An aspartate closes the target chain, at the tip of a strand whose backbone can pair with a neighbouring strand. The target is a bacterial zinc ribbon domain-containing protein, and its partner here is an 85-residue minibinder.

Target sequence: MGMSYEAICNDCGAKFTANEGGGFVFHLLHCDRCGAERAISFKEIGEPHLRYIKGLGVPYSGMTAEHDRHIQETYPGDPMDRDEYEAAVEQLCGQCECGGAYRFNAPPRCPECRSANLRKDPAARRICYD

Starting binder: MRKLELSEEDIRRIREFLLKMLGIDVDGESEDPSKYLPPSPDLEVYRALRVKSGDDYYRIIFVDDPGMPDWIRLRIFFIDEEEAR

This is the structural model for those sequences.
């Protein structure tokens, strides 16, 4: 599950839209240096994603449960654990234009000063997504 | 009772979000929301689109959660068309 919100940088006061978390069809990563967003679809990931689902032993989500169970029961490839999978996905995302790397655990950052010290604008809508 | 209302700014944010997350440059085709079961019985699908991203098709369902405060009531679900069959 993910969330889109209006962020306010506590260090410089800039306002911007930030997104955190992936959904049923993609992951969202951030550059560990500048905070740039990189979405990568499960279709773009390809076989590593099938291997990851096989290794879970439970559904990825309720909405995908039938599809995931079918993969877990029938896909012939070797499973991939979370650490292997996340490393493969991070490598597929490539290098950020600023020279940093996209990471699953990197936070959003202010586009003006690169601070991760952010707050959510209480006057603005948040949008949940999956 | 209260209807979910989206401002022009909310709509702009949603379009930018779709472009960023799935590279959707073209308008999707509207679909009948009644074709979709909500993720839970307390949710309401009020809009559905079929969109193309590269060679892949997705369905996007816009869901209202009336049990939540107005500022977080909107939820968006992405459905891989292959998984929707």
């Amino acid at each position: 599950m993910g969330m889109s919100y209006e962020a306010i940088c506590n260090d410089c006061g800039a306002k911007f839209t930030a997104n955190e978390g992936g959904g049923f069809v993609f992951h969202l990563l951030h550059c560990d240096r500048c905070g740039a967003e990189r979405a990568i679809s499960f279709k773009e990931i390809g076989e590593p994603h099938l291997r990851y689902i096989k290794g879970l032993g439970v559904p990825y989500s309720g909405m995908t449960a039938e599809h995931d169970r079918h993969i877990q029961e029938t896909y012939p490839g070797d499973p991939m654990d979370r650490d292997e999978y996340e490393a493969a996905v991070e490598q597929l995302c490539g290098q950020c234009e600023c020279g940093g790397a996209y990471r699953f655990n990197a936070p959003p950052r202010c586009p003006e000063c690169r601070s991760a010290n952010l707050r959510k604008d209480p006057a603005a809508r948040r949008i949940c997504y999956d | 009772m209260r209807k979910l209302e989206l401002s022009e700014e909310d709509i702009r944010r949603i379009r930018e979000f779709l472009l960023k997350m799935l590279g959707i440059d073209v308008d999707g085709e509207s679909e009948d929301p009644s074709k979709y079961l909500p993720p839970s019985p307390d949710l309401e699908v009020y809009r559905a689109l079929r969109v193309k991203s590269g060679d892949d098709y997705y369905r996007i369902i816009f869901v209202d959660d009336p049990g939540m405060p107005d500022w977080i009531r909107l939820r968006i679900f992405f459905i891989d068309e292959e998984e929707a069959r």

The binder's third strand initially runs alongside the target's Arg126 to Asp130. Its first helix reaches the target's Arg125, Tyr129 and Phe26, and its second strand meets the target's Val25 and Lys43. All structures here are modelled, and every effect on binding is a computed judgement of the interface, not a measurement. Each round mutates the current lead, beginning with the starting binder.

## Round 1: F17L

The binder's Phe17, in the first helix, rests against the target's Asn19 and Tyr129. With leucine there, predicted affinity rises, and F17L is carried forward. Leu17 keeps only the Tyr129 contact, which the binder's Met21 now shares, while its Arg13 gains a hydrogen bond to the target's Ser4 backbone. A few contacts elsewhere disappear, but the smaller side chain may let the helix settle better.

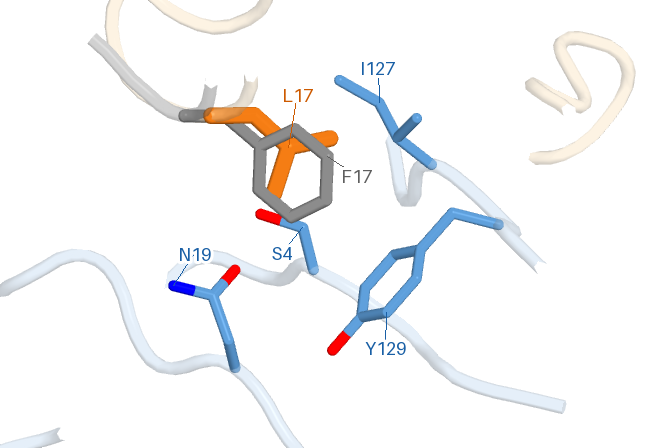
F17L near the target's Asn19 and Tyr129, with the old side chain gray, the new one orange and target residues blue. The close-ups each come from a single predicted structure, whose polar contacts are dashed; only those that persist from model to model count as bonds in the text.

## Round 2: Y58E

Tyr58, on the binder's second strand, leans on the target's Val25. Glutamate makes predicted affinity fall sharply, so tyrosine stays. Glu58 forms a salt bridge with the target's Lys43 but loses Val25, and several other contacts lapse. An ion pair is apparently poor compensation for a ring covering a nonpolar side chain.

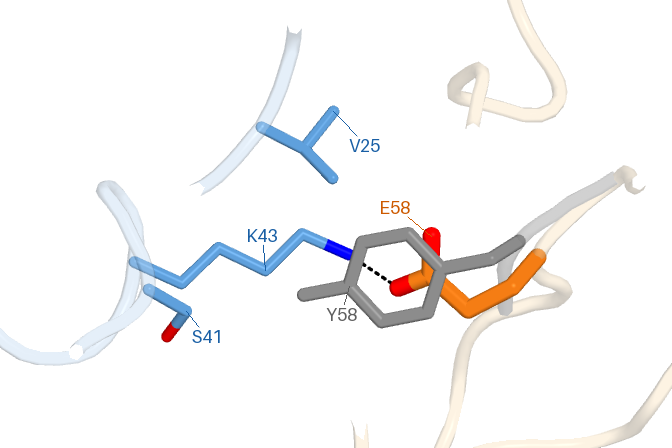
Y58E with the target's Val25, Ser41 and Lys43.

## Round 3: E83Y

Glu83, in the binder's tail, touches the target's His67. Tyrosine is predicted to be harmless, with no gain, and is not kept. It meets the same histidine, suggesting that this contact needs no negative charge.

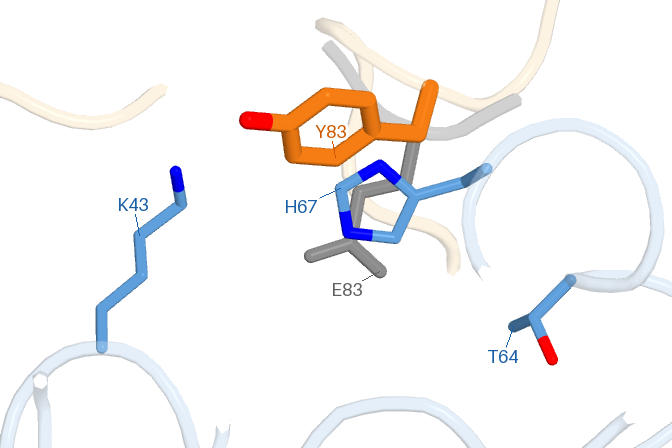
E83Y with the target's Lys43, Thr64 and His67.

## Round 4: A84V

The binder's neighbouring Ala84 has no consistent partner on the target. Valine leaves predicted affinity about level, and the lead stands. Val84 reaches the target's Met63, but a small nonpolar contact from a chain end probably counts for little.

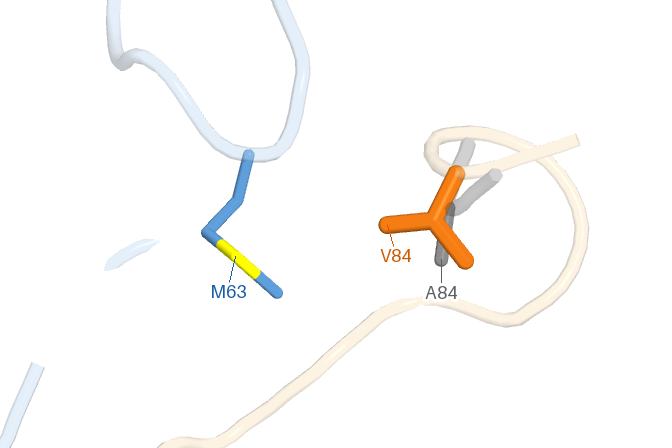
A84V beside the target's Met63.

## Round 5: Y58Q

Glutamine now replaces the binder's Tyr58, whose ring lies against the target's Val25. The variant underperforms in silico, though less severely than Y58E, and is dropped. Gln58 only grazes Val25, and the binder's Asp56 stops packing against the target's Lys43. Since both neutral and charged replacements lose ground, the missing ring is the likely common cause.

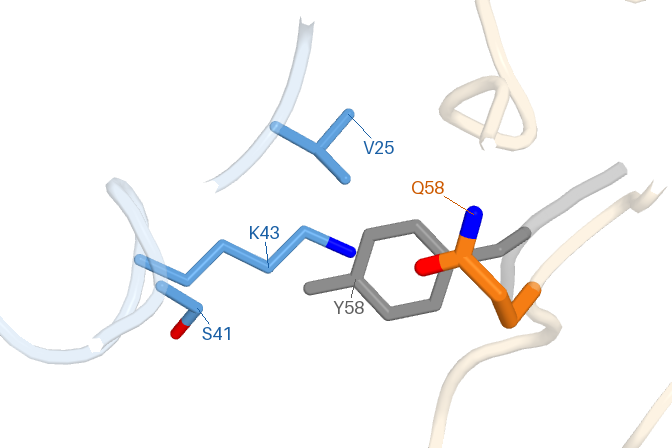
Y58Q with the target's Val25, Ser41 and Lys43.

## Round 6: F77P

Phe77, on the binder's third strand, contacts the target's Phe24 and Asp130. Proline brings no real change in predicted affinity and is not adopted. The binder shifts, placing Pro77 against the target's Met63 and trading contacts elsewhere. Proline usually disrupts strands, so its tolerance here may depend on that rearrangement.

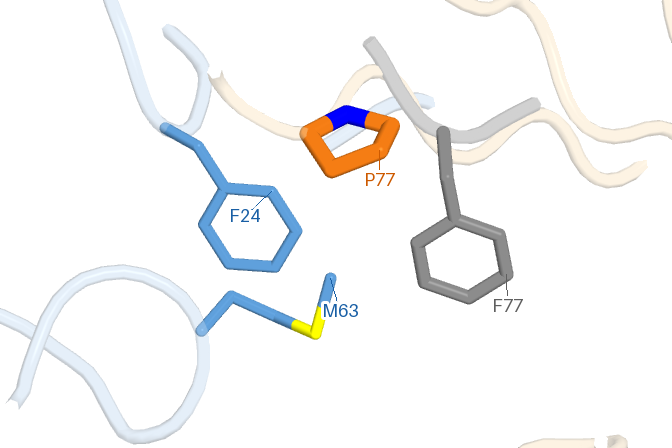
F77P with the target's Phe24 and Met63, the old binder laid onto the new pose.

## Round 7: L74W, I76N, F77R

The binder's Leu74 and Ile76 both touch the target's Ile127 and hydrogen-bond to its terminal strand through their backbones, while Phe77 meets the target's Phe24 and Asp130. Mutating all three is predicted to be very harmful, and the lead is unchanged. The variant cannot be placed reliably, so its contacts are unknown. Added bulk and polarity may upset the pairing strand, but no single mutation can be blamed.

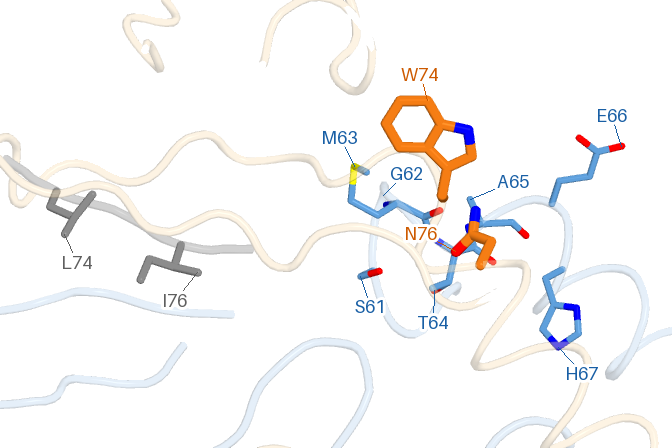
L74W and I76N near the target's Ser61 to His67, the variant laid onto the earlier design's pose.

## Round 8: E83K

This mutation reverses the charge of the binder's Glu83, which touches the target's His67. Predicted affinity holds steady, and glutamate remains. Lys83 contacts the target's Thr64 as well as His67. With acidic, aromatic and basic residues performing alike, the position seems undemanding.

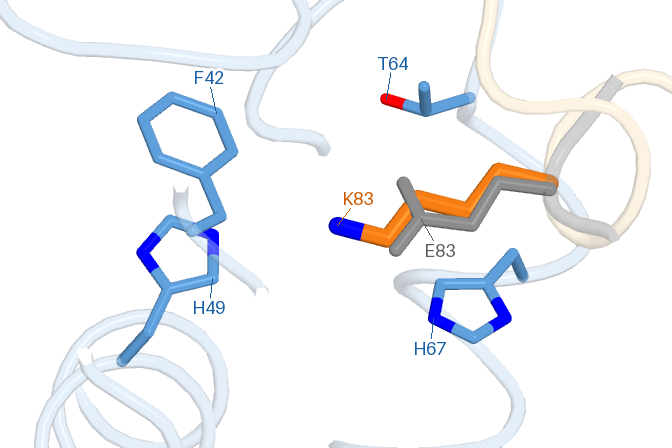
E83K with the target's Phe42, His49, Thr64 and His67.

## Round 9: R13Q

Arg13, in the binder's first helix, forms a salt bridge with the target's Glu6, touches Ile127 and hydrogen-bonds to the backbones of Ser4 and Arg125. Glutamine is predicted to be harmless but no better, so arginine stays. Gln13 keeps Ile127 and bonds to both the backbone and side chain of Ser4, which may offset the lost interactions.

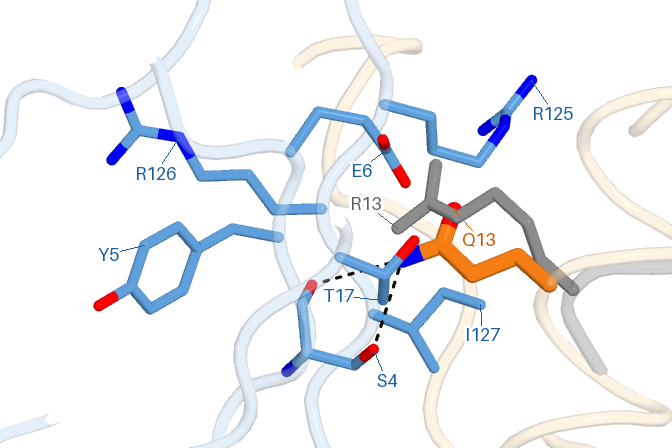
R13Q with the target's Ser4, Glu6, Arg125 and Ile127.

## Round 10: D25E

Asp25 sits in a binder loop without any lasting target contact. Lengthening it to glutamate increases predicted affinity, and D25E joins the lead. Glu25 has no regular partner either, so the contacts do not explain the gain.

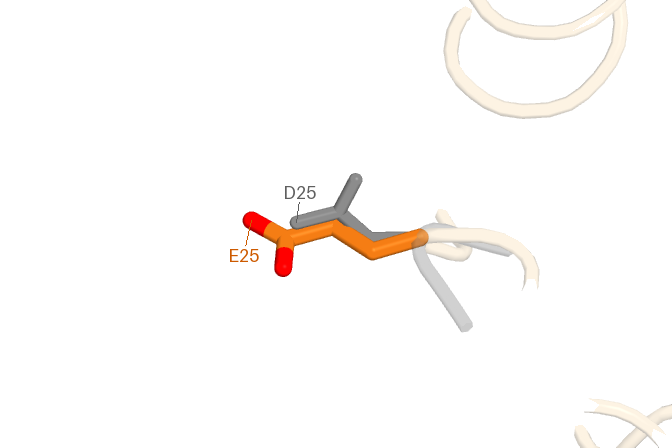
D25E, with no target residue close enough to be drawn.

## Round 11: L74M, E82Q, E83K

The binder's Leu74 lies against the target's Ile127 and pairs with the Cys128 backbone. In the current lead's tail, Glu82 has no steady partner and Glu83 hydrogen-bonds to the target's His67. Together the mutations perform about as well as the lead in silico, and none is retained. Met74 adds the target's Tyr129 and a backbone bond to Asp130, while neither tail residue holds a contact. Gains and losses may cancel, or both may be minor.

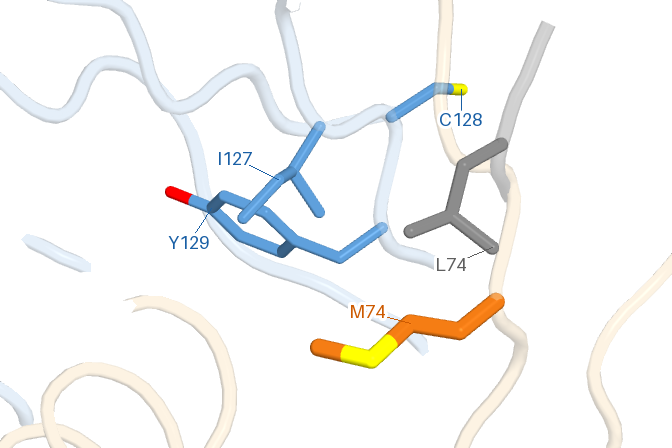
L74M with the target's Ile127, Cys128 and Tyr129, the old binder laid onto the new pose.

## Round 12: W71V, R75K, F78P

On the binder's third strand, Trp71 packs and pairs with the target's Arg126, and Arg75 forms a salt bridge with Asp130. Phe78 touches the target's Phe26 and Tyr129 and bonds to the Asp130 backbone. The triple variant outperforms the current lead in silico and replaces it.

Val71 now touches the target's Cys128, Lys75 preserves the Asp130 salt bridge, and Pro78 moves onto Val25. The binder's Phe77 leaves the target's Phe24. Shedding two large rings may help the strand fit, though the credit belongs to the set.

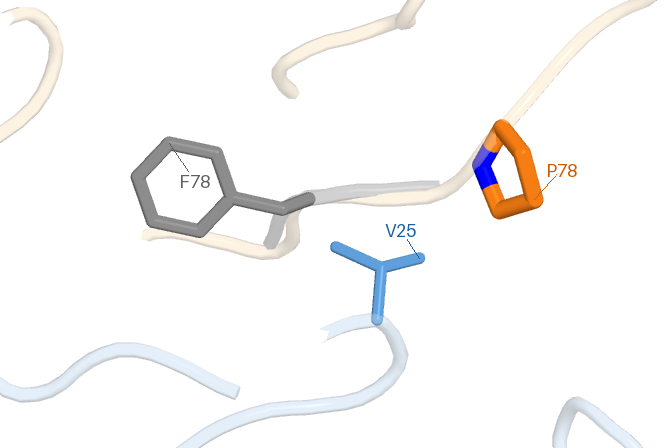
F78P beside the target's Val25, the old binder laid onto the new pose.

## Round 13: R13Y, K20Y, I76V

The binder's Arg13 and Lys20 form salt bridges with the target's Glu6 and Glu37, respectively, and Ile76 pairs with the Asp130 backbone. Predicted affinity decreases steeply with these mutations, and all are discarded. Tyr13 hydrogen-bonds to the target's Ser4, Tyr20 to Glu37, and Val76 keeps its backbone bond, but both salt bridges vanish. Because R13Q was tolerated earlier, losing the Glu6 bridge alone is an unlikely explanation. The double loss, the rings' bulk or the shorter Val76 could each contribute.

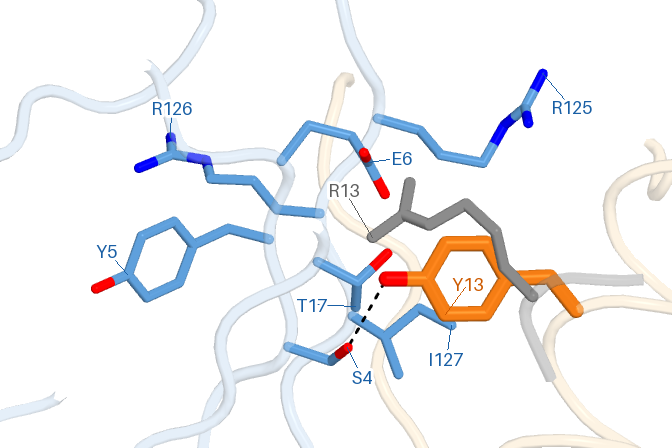
R13Y with the target's Ser4, Glu6, Thr17 and Ile127.

## Round 14: E5V

Glu5, in the binder's opening loop, hydrogen-bonds through its backbone to the target's Arg125. Valine leaves predicted affinity essentially unchanged and is set aside. The bond persists, presumably because it does not involve the side chain being replaced.

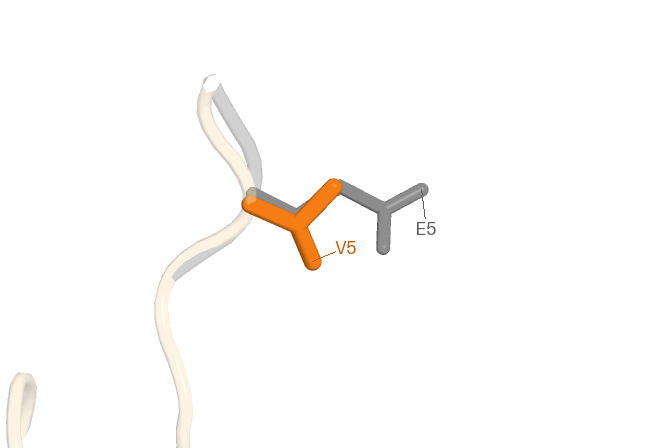
E5V, with no target residue close enough to be drawn.

## Round 15: L4I

The binder's Leu4 only brushes the target's Arg125. Isoleucine is predicted to be neutral, and leucine stays. Ile4 makes equally little contact, so the altered branching probably has nothing to act on.

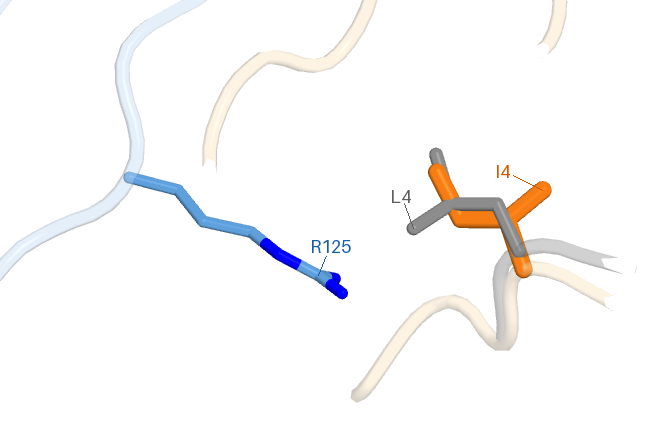
L4I near the target's Arg125.

## Round 16: D10E, V71A, F77S

The binder's helical Asp10 forms a salt bridge with the target's Arg125, while Val71 and Phe77 touch the target's Cys128 and Met63, respectively. Predicted affinity neither rises nor falls appreciably, and the lead stands. Glu10 keeps the bridge, Ala71 touches the target's Arg126, and Ser77 has no steady partner. The binder's Arg73 gains a salt bridge to Asp130, which may help balance the lost packing.

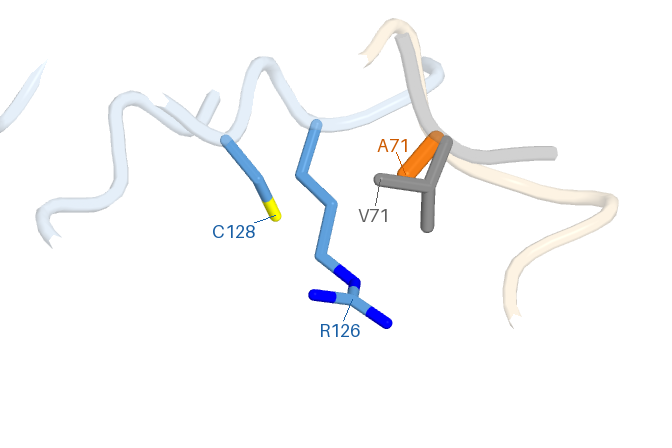
V71A with the target's Arg126 and Cys128.

## What the predictions favor

The best design is the lead from round 12, carrying F17L, D25E, W71V, R75K and F78P. It far outperforms the starting binder in silico, with a confidently modelled interface.

Final binder: MRKLELSEEDIRRIRELLLKMLGIEVDGESEDPSKYLPPSPDLEVYRALRVKSGDDYYRIIFVDDPGMPDVIRLKIFPIDEEEAR

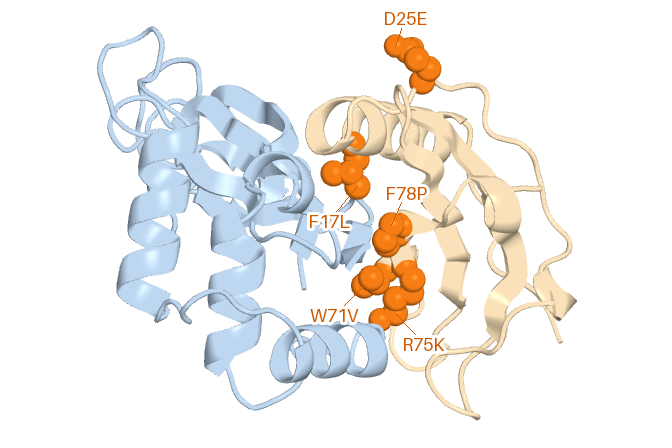
The final complex, target pale blue and binder pale orange, with side chains that differ from the start as orange spheres.

The predictions favor a binder strand that pairs with the target's Arg126, Cys128 and Asp130, here through the backbones of binder residues 70, 72, 74 and 76. Nonpolar side chains at binder positions 72 and 74 cover the target's Ile127. On the helix, leucine is preferred to phenylalanine at 17, against the target's Tyr129, while Met21 and Leu22 cover its Phe26. The binder's Tyr58 is best left on the target's Val25.

Around this core, the modelled interface places acids at binder positions 10 and 56, facing the target's Arg125 and Lys43, and bases at 13, 20 and 75, facing its Glu6, Glu37 and Asp130. Glutamine also serves at 13. Glutamate at 25 and the combination of Val71, Lys75 and Pro78 are favored for less certain reasons, while positions 4, 5, 77, 83 and 84 tolerate change.

The predictions argue against glutamate or glutamine at binder position 58, against combining bulky, polar and charged replacements at 74, 76 and 77, and against tyrosines at 13 and 20 together with valine at 76.